The target is a transposase IS110-like N-terminal domain-containing protein from Flavobacteriaceae.

Target sequence: MKIMETIGIDVSKVTLDVCIHSNQELATFENSNKGFAQLLKWGYRSSPHPKEHIFIAFEHTGLYSERLSEYLSERDIPHAMISGLEIKRSLGIARGKDDRIDASKIALYA

Starting binder sequence: SMSEEELRKSLEELIGEILEEAKKEDEEEIRKLIEEFLEVMDKNGLEDYVEFFRDLLSSLVAAKPKSEQAVELMKEFMMSIVDSVLKQAQ

Modelled complex:
């Protein structure tokens, strides 16, 4: 099975900023169960790729991202939480360039 | 004295095993396999990436994949990162 689309999410306390890698479509949703459902509906509709080839990636921001991860896990939706601090340390050790991570960059790395 | 290709294959096999055990929720086996993965990295010149992969692998296990489809996509994601790391480490 091959990843053909990555949806990147920048998770904040109140909002989710979402980017679809293939077409750079952007949207913002509430960081809540209602917002999670709207995000999935929008993301699967907006991507030209079928759901079976879509991977979701977002920064691990503690409690704010764990709710999203739990919601996705309950639905068996493949995803990864990526630590922004650990990415920064790895880039620094491996001669890192830019310390900022946003939804579009997260979507690119998948 | 692993070649890069042998190292890649070893890491890929371990990721597959970790994700299959994550489906079973066998916490003890998962922990053993993660430590084995990290030891392979440490012994093959990738020690600077050990903590990054520890966190990443733990995160993938916490995502609790249930189907072969989810496992395959998560494995492909991990291998894209492994390939990036191998390219940078040369």
């Amino acid at each position: 099975m091959k990843i053909m689309e990555t949806i990147g999410i920048d998770v904040s306390k109140v909002t989710l900023d979402v980017c679809i890698h293939s077409n750079q479509e952007l949207a913002t949703f509430e960081n809540s169960n209602k917002g999670f459902a709207q995000l999935l509906k929008w993301g699967y509709r907006s991507s030209p790729h079928p759901k079976e080839h879509i991977f979701i990636a977002f920064e691990h921001t503690g409690l704010y991202s764990e709710r999203l991860s739990e919601y996705l896990s309950e639905r068996d939706i493949p995803h990864a939480m990526i630590s922004g601090l650990e990415i920064k340390r790895s880039l620094g050790i491996a001669r890192g360039k830019d310390d900022r991570i946003d939804a579009s960059k997260i979507a690119l790395y998948a | 004295s692993m070649s890069e290709e042998e190292l890649r294959k070893s890491l890929e096999e371990l990721i597959g095993e970790i994700l299959e055990e994550a489906k079973k929720e066998d916490e003890e086996e998962i922990r053993k396999l993660i430590e084995e993965f990290l030891e392979v990295m440490d012994k093959n010149g990738l020690e600077d990436y050990v903590e990054f992969f520890r966190d990443l692998l733990s995160s993938l296990v916490a995502a609790k994949p249930k189907s072969e489809q989810a496992v395959e996509l998560m494995k492909e994601f991990m291998m894209s990162i492994v390939d990036s790391v191998l390219k940078q480490a040369q």

Every structure and binding outcome here is a computed prediction, and nothing has been measured.

## Candidate 1: E51→G and F52→L

Both mutations fall in the binder's third helix, where E51 grazes target R89 and F52 rests against target E86, I87 and S90. The double variant shows better predicted binding and becomes the best design so far. G51 only brushes target E86, while L52 packs against it. A smaller hydrophobic side chain may suit this target helix, but the pair alone cannot tell us which mutation helps.

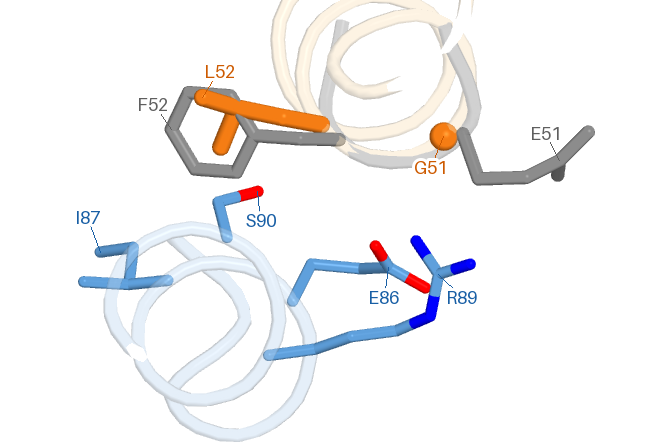
F52→L and E51→G beside target E86, I87, R89 and S90, with old side chains in gray, new ones in orange and target residues in blue. In every panel, a dashed line is a polar contact in that particular model; a bond that most other predictions lack is treated as absent in the text.

## Candidate 2: E39→R and L73→K

E39, in the second helix, has no lasting contact with the target. L73, in the fourth, nestles against target M1, I3 and P78. The pair is probably a severe impairment and is dropped. The model can no longer place the binder reliably. A charge on that hydrophobic patch is the likelier cause, though the mutations are not separated.

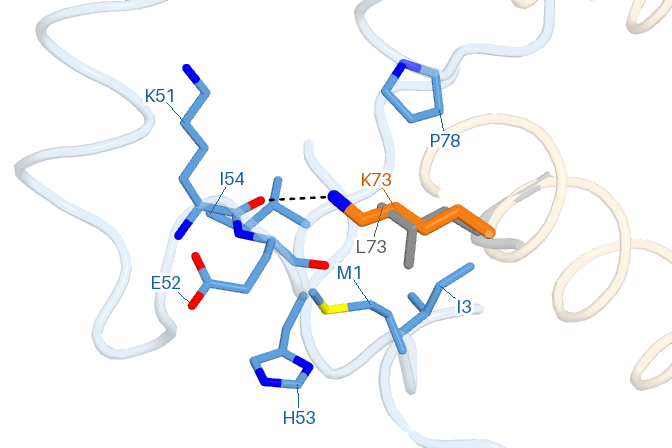
L73→K with target M1, I3, P78 and nearby residues.

## Candidate 3: E72→N

E72, in the fourth helix, leans on target M1. With E72→N, predicted binding holds steady, and E72 stays. Asparagine leans on the same methionine, which suggests that the contact needs no negative charge.

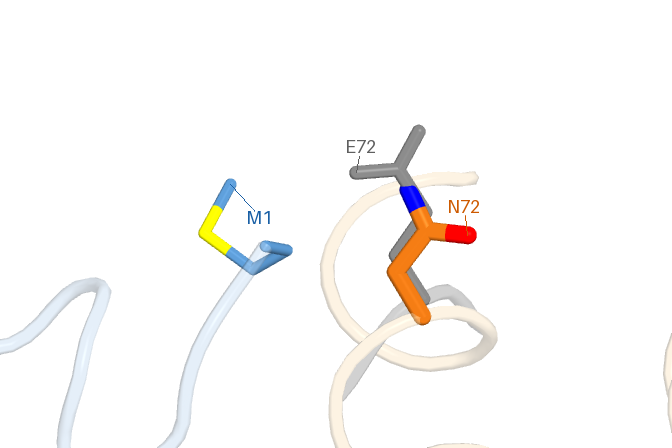
E72→N next to target M1.

## Candidate 4: S80→R

Further along the fourth helix, S80 hardly reaches target S104. Introduced into the best design so far, S80→R produces a predicted gain in binding and is kept. Arginine packs on target I3 and hydrogen-bonds to its backbone, while binder L73 picks up target K2. The long side chain probably bridges a gap that serine cannot.

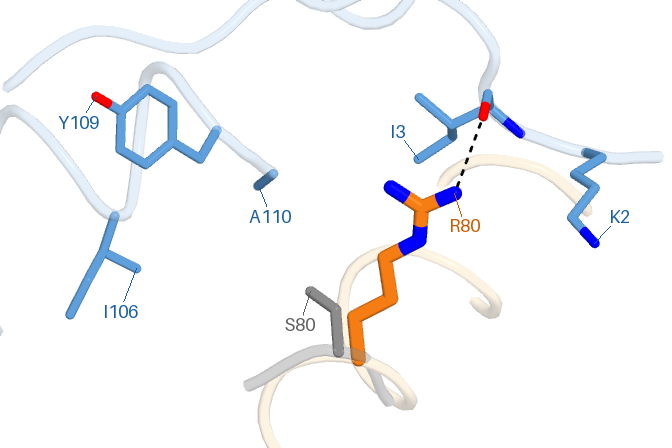
S80→R among target K2, I3, I106, Y109 and A110.

## Candidate 5: Q69→K and L73→S

Q69, early in the fourth helix, packs on target E52 and hydrogen-bonds to its backbone. Binder L73 covers target M1, K2, I3 and P78. In this variant, modelled recognition of the target is far poorer than in the best design so far, so neither mutation stays. No trustworthy bound structure emerges. Serine is probably too small and polar to replace leucine, although K69 may share the blame.

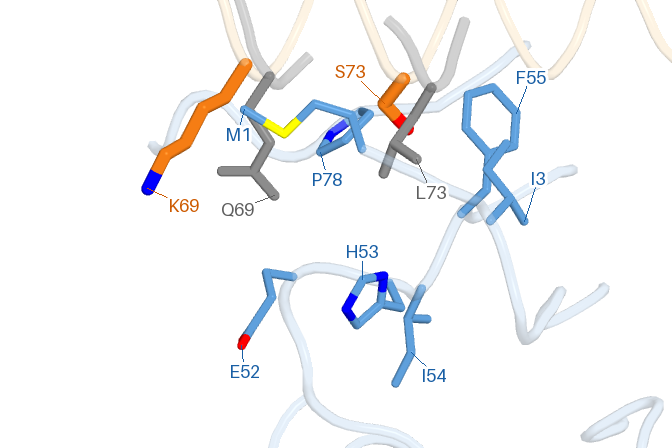
L73→S and Q69→K near target M1, I3, E52 and P78.

## Candidate 6: K66→H

K66 sits in the loop between the binder's third and fourth helices. It hydrogen-bonds to the backbone of target S73, packs on target D76 and makes a backbone hydrogen bond with it. The K66→H variant shows much poorer predicted binding and is set aside.

Histidine keeps these contacts, and binder Q69 loses its bond to target E52, which hardly explains so large a drop. Lysine's positive charge may matter beside the acidic target residues E74 and D76.

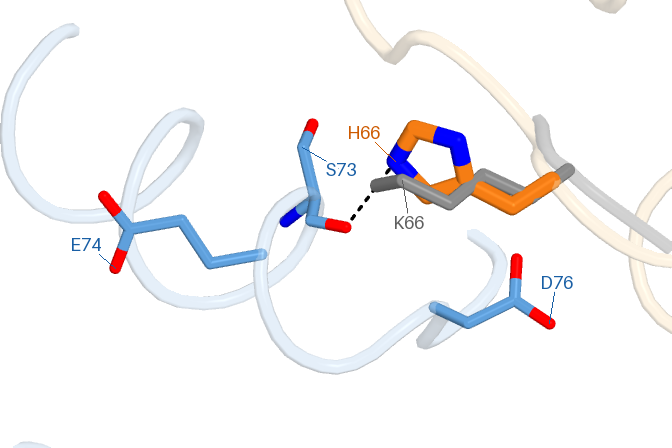
K66→H beside target S73, E74 and D76.

## Candidate 7: L52→K

In the best design so far, binder L52 packs on target I87. L52→K is a probable impairment, and leucine stays. Lysine instead packs on target E86 and forms a salt bridge with it, while binder Q69 again loses its bond to target E52. An exposed charge pair apparently does not repay the loss of hydrophobic packing.

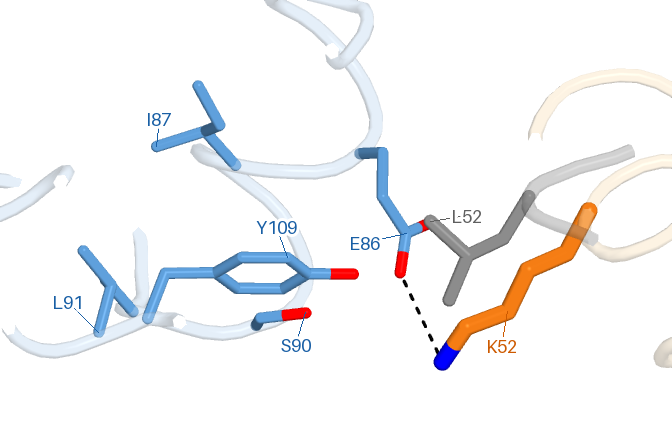
L52→K with target E86, I87, S90 and L91.

## Candidate 8: E76→D

Binder E76, in the fourth helix, lies against target K2 and I3 and hydrogen-bonds to the I3 backbone. With E76→D, computed binding is about level, so the mutation is not adopted. Aspartate preserves those contacts and adds a salt bridge to target K2. Either acid seems able to do this job.

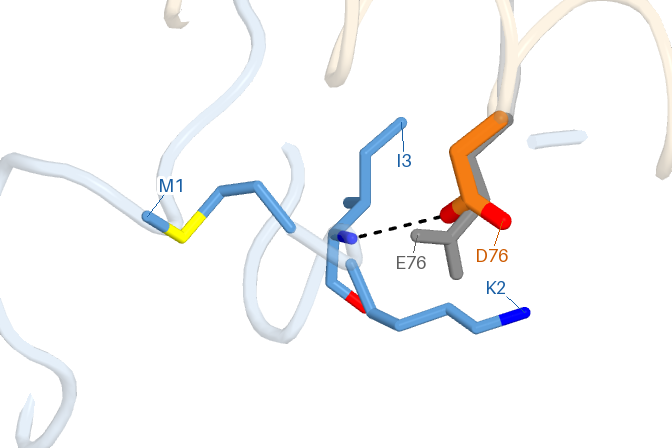
E76→D alongside target M1, K2 and I3.

## Candidate 9: L52→F

This mutation restores the starting phenylalanine where binder L52 meets target I87, with G51 left in place. It produces a predicted loss in binding, so L52 remains. The ring settles on target E86 and S90 instead. Leucine's smaller, branched shape probably fits better, and this reversal suggests that F52→L contributed to the first candidate's gain.

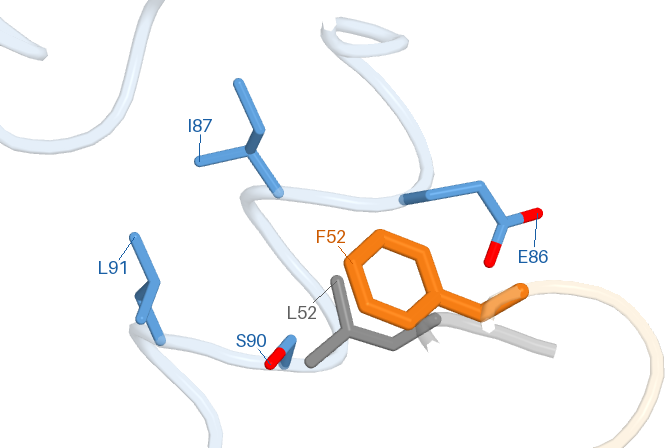
L52→F against target E86, I87, S90 and L91.

## Candidate 10: G51→Q

Binder G51 only skims target E86. In the G51→Q variant, predicted recognition roughly equals that of the best design so far, which keeps its glycine. Glutamine finds no stable partner, though binder Q88 gains a contact with target L91. Position 51 seems to contribute little directly.

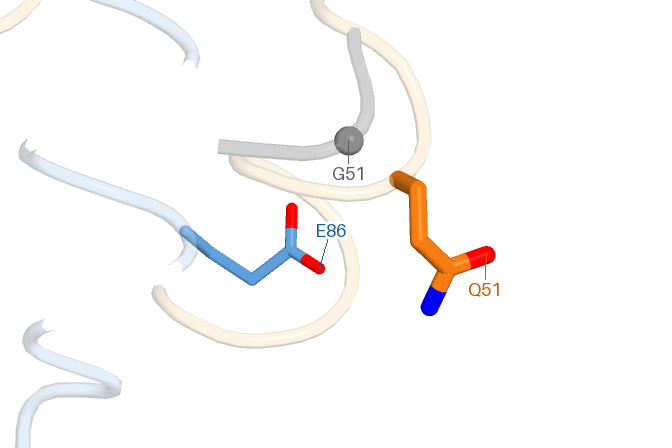
G51→Q near target E86.

## Candidate 11: Q88→D

Q88, near the end of the binder's fourth helix, makes a glancing contact with target I101. The Q88→D variant shows essentially unchanged predicted binding and is not carried forward. Aspartate rests on target A94, a contact probably too peripheral to matter much.

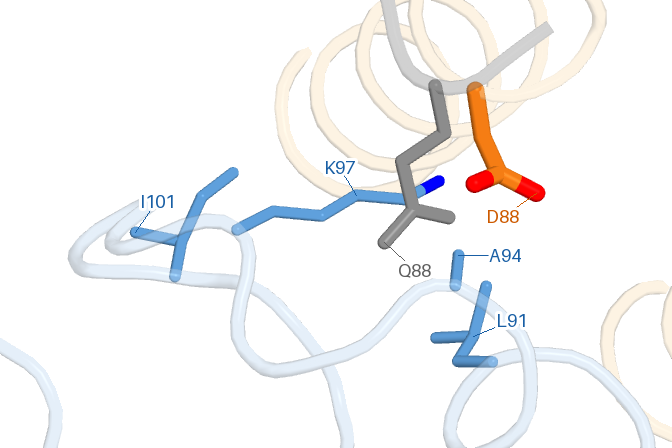
Q88→D with target L91, A94, K97 and I101.

## Candidate 12: L73→Y

Binder L73 sits against target M1, K2, I3 and P78, and this time it changes alone. L73→Y is probably a major impairment and is discarded. The prediction offers no dependable placement for the binder. Together with the lysine and serine variants, this suggests that the patch needs a nonpolar side chain of about leucine's size.

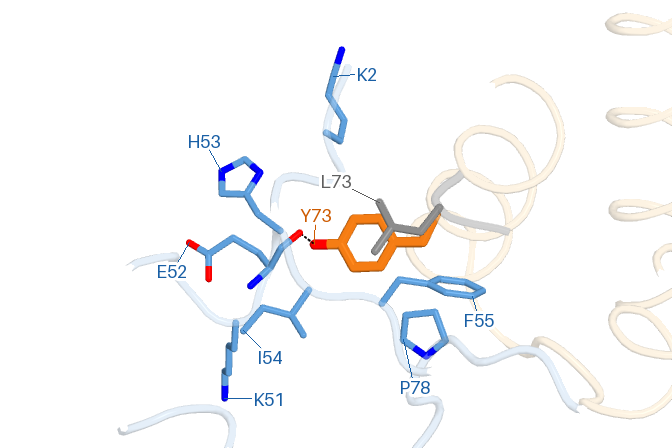
L73→Y near target K2, I54, F55 and P78.

## Candidate 13: K66→M

Binder K66 holds its loop against target S73 and D76. With K66→M, predicted binding weakens sharply, and lysine is retained. The bound arrangement becomes too uncertain to read contacts from. Methionine has similar reach but no charged amine, so, as with histidine, the missing positive charge is a plausible cause.

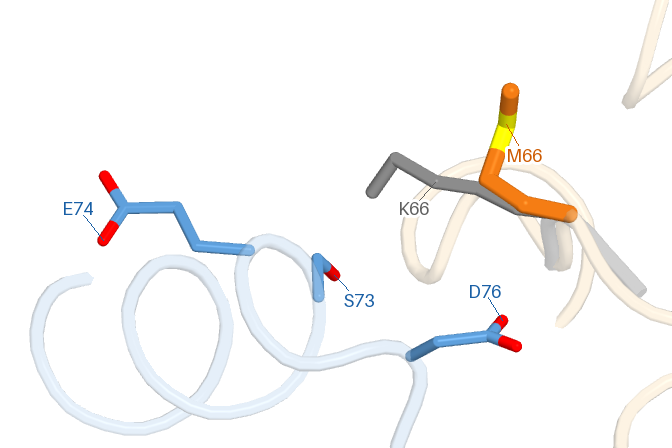
K66→M beside target S73, E74 and D76.

## Candidate 14: A63→I

A63, late in the third helix, packs on target H79 and makes a backbone hydrogen bond with target S73. Placed in the best design so far, A63→I produces no net change in modelled binding, so alanine stays. Isoleucine keeps both contacts, while binder M74 loses touch with target P78. The extra bulk seems to buy nothing.

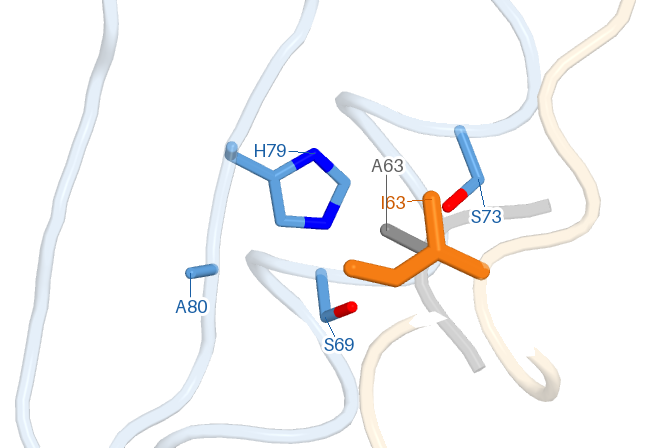
A63→I among target S69, S73, H79 and A80.

## Candidate 15: A70→T

A70, early in the fourth helix, sits just within reach of target D76 and P78. In the A70→T variant, predicted recognition improves, making this the best design so far. Threonine hydrogen-bonds to both the side chain and backbone of target D76 and packs on target P78. Its hydroxyl and methyl groups seem well matched to an acid beside a proline, enough to outweigh contacts lost by binder Q69 and M74.

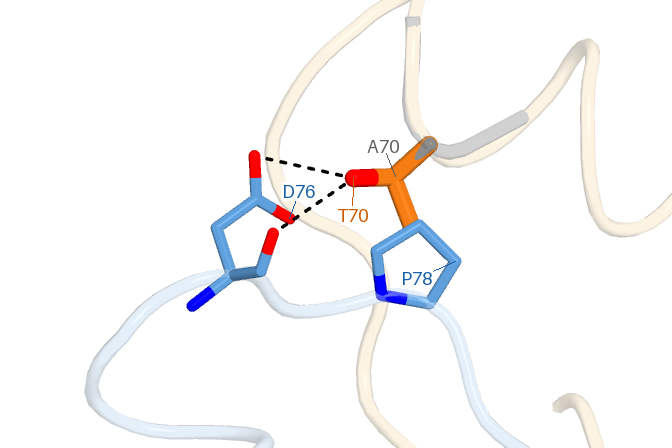
A70→T next to target D76 and P78.

## Candidate 16: A63→L

With T70 in place, binder A63 still contacts target S73 and H79. The A63→L variant shows poorer predicted binding and is left behind. Leucine keeps both contacts, and binder Q69 and L73 even gain some. The contacts do not explain why it loses ground when isoleucine did not.

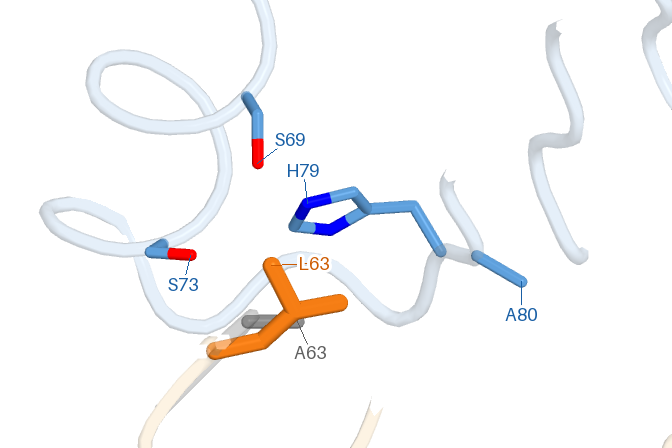
A63→L among target S69, S73, H79 and A80.

## Candidate 17: E76→R

Binder E76 packs on target K2 and I3 and bonds to the I3 backbone. E76→R is probably a large impairment, so glutamate stays. Arginine keeps neither the packing nor that bond, and hydrogen-bonds to the target K2 backbone instead. Binder L73 also slips off target M1 and K2, though a few contacts form elsewhere. Since aspartate is tolerated, a positive charge beside the target's lysine is a likely problem.

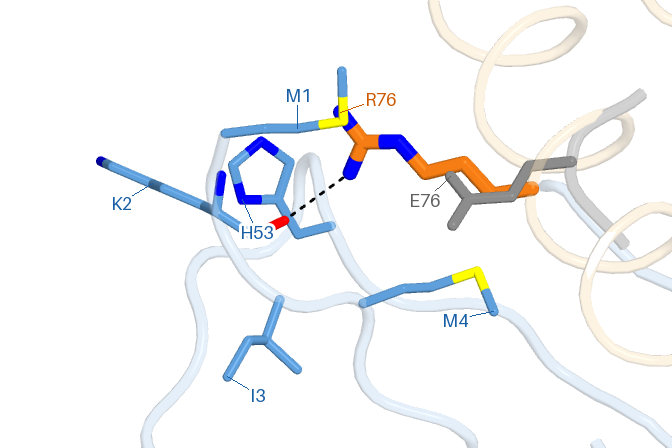
E76→R near target M1, K2, I3 and M4.

## Candidate 18: L52→F and R80→S

Both mutations restore starting residues. Binder L52 now packs on target E86, I87, S90 and L91, and R80 packs on and hydrogen-bonds to target I3. With the pair, predicted binding weakens, and neither is kept. F52 touches target I82 and I87, while S80 merely brushes target Y109. Both may contribute, in line with the earlier single mutations at these positions.

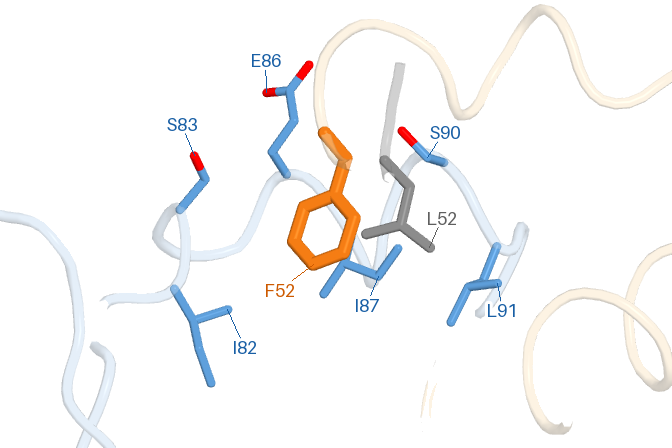
L52→F with target I82, E86, I87, S90 and L91.

## What the target wants

The overall best design is candidate 15, which carries E51→G, F52→L, A70→T and S80→R. It is predicted to bind far better than the start, with a confidently modelled interface.

Final binder sequence: SMSEEELRKSLEELIGEILEEAKKEDEEEIRKLIEEFLEVMDKNGLEDYVGLFRDLLSSLVAAKPKSEQTVELMKEFMMRIVDSVLKQAQ

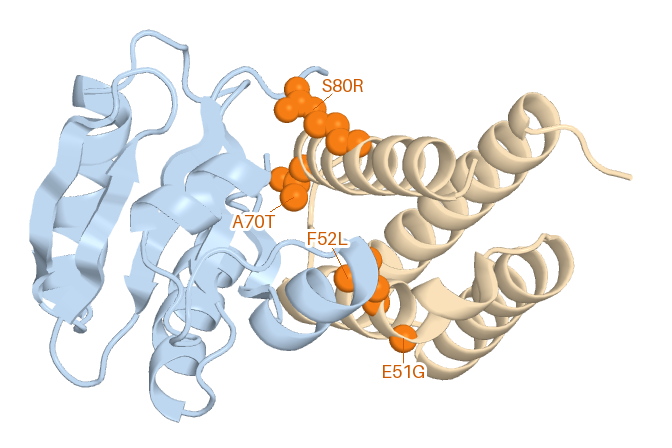
The final complex, with the target in pale blue, the binder in pale orange and side chains that differ from the start as orange spheres.

Around the target's N-terminus, the predictions favor leucine at binder position 73 against M1, I3 and P78, an acid at 76 beside K2, and arginine at 80 reaching the I3 backbone. At target S73 and D76, they favor lysine at binder position 66 and threonine at 70. On the target helix running from E86 to L91, they prefer leucine at 52 to phenylalanine or lysine.

Binder S59, L60, S67 and F77 also line the modelled interface, but are never varied. Positions 51, 72 and 88 tolerate the substitutions tried, and bulk beyond alanine at 63 brings no benefit.

The predictions argue most strongly against a polar or bulky aromatic residue at binder position 73, losing the lysine at 66, and reversing the charge at 76. A new salt bridge is not enough in itself, since neither the one at 52 nor the one at 76 improves predicted binding.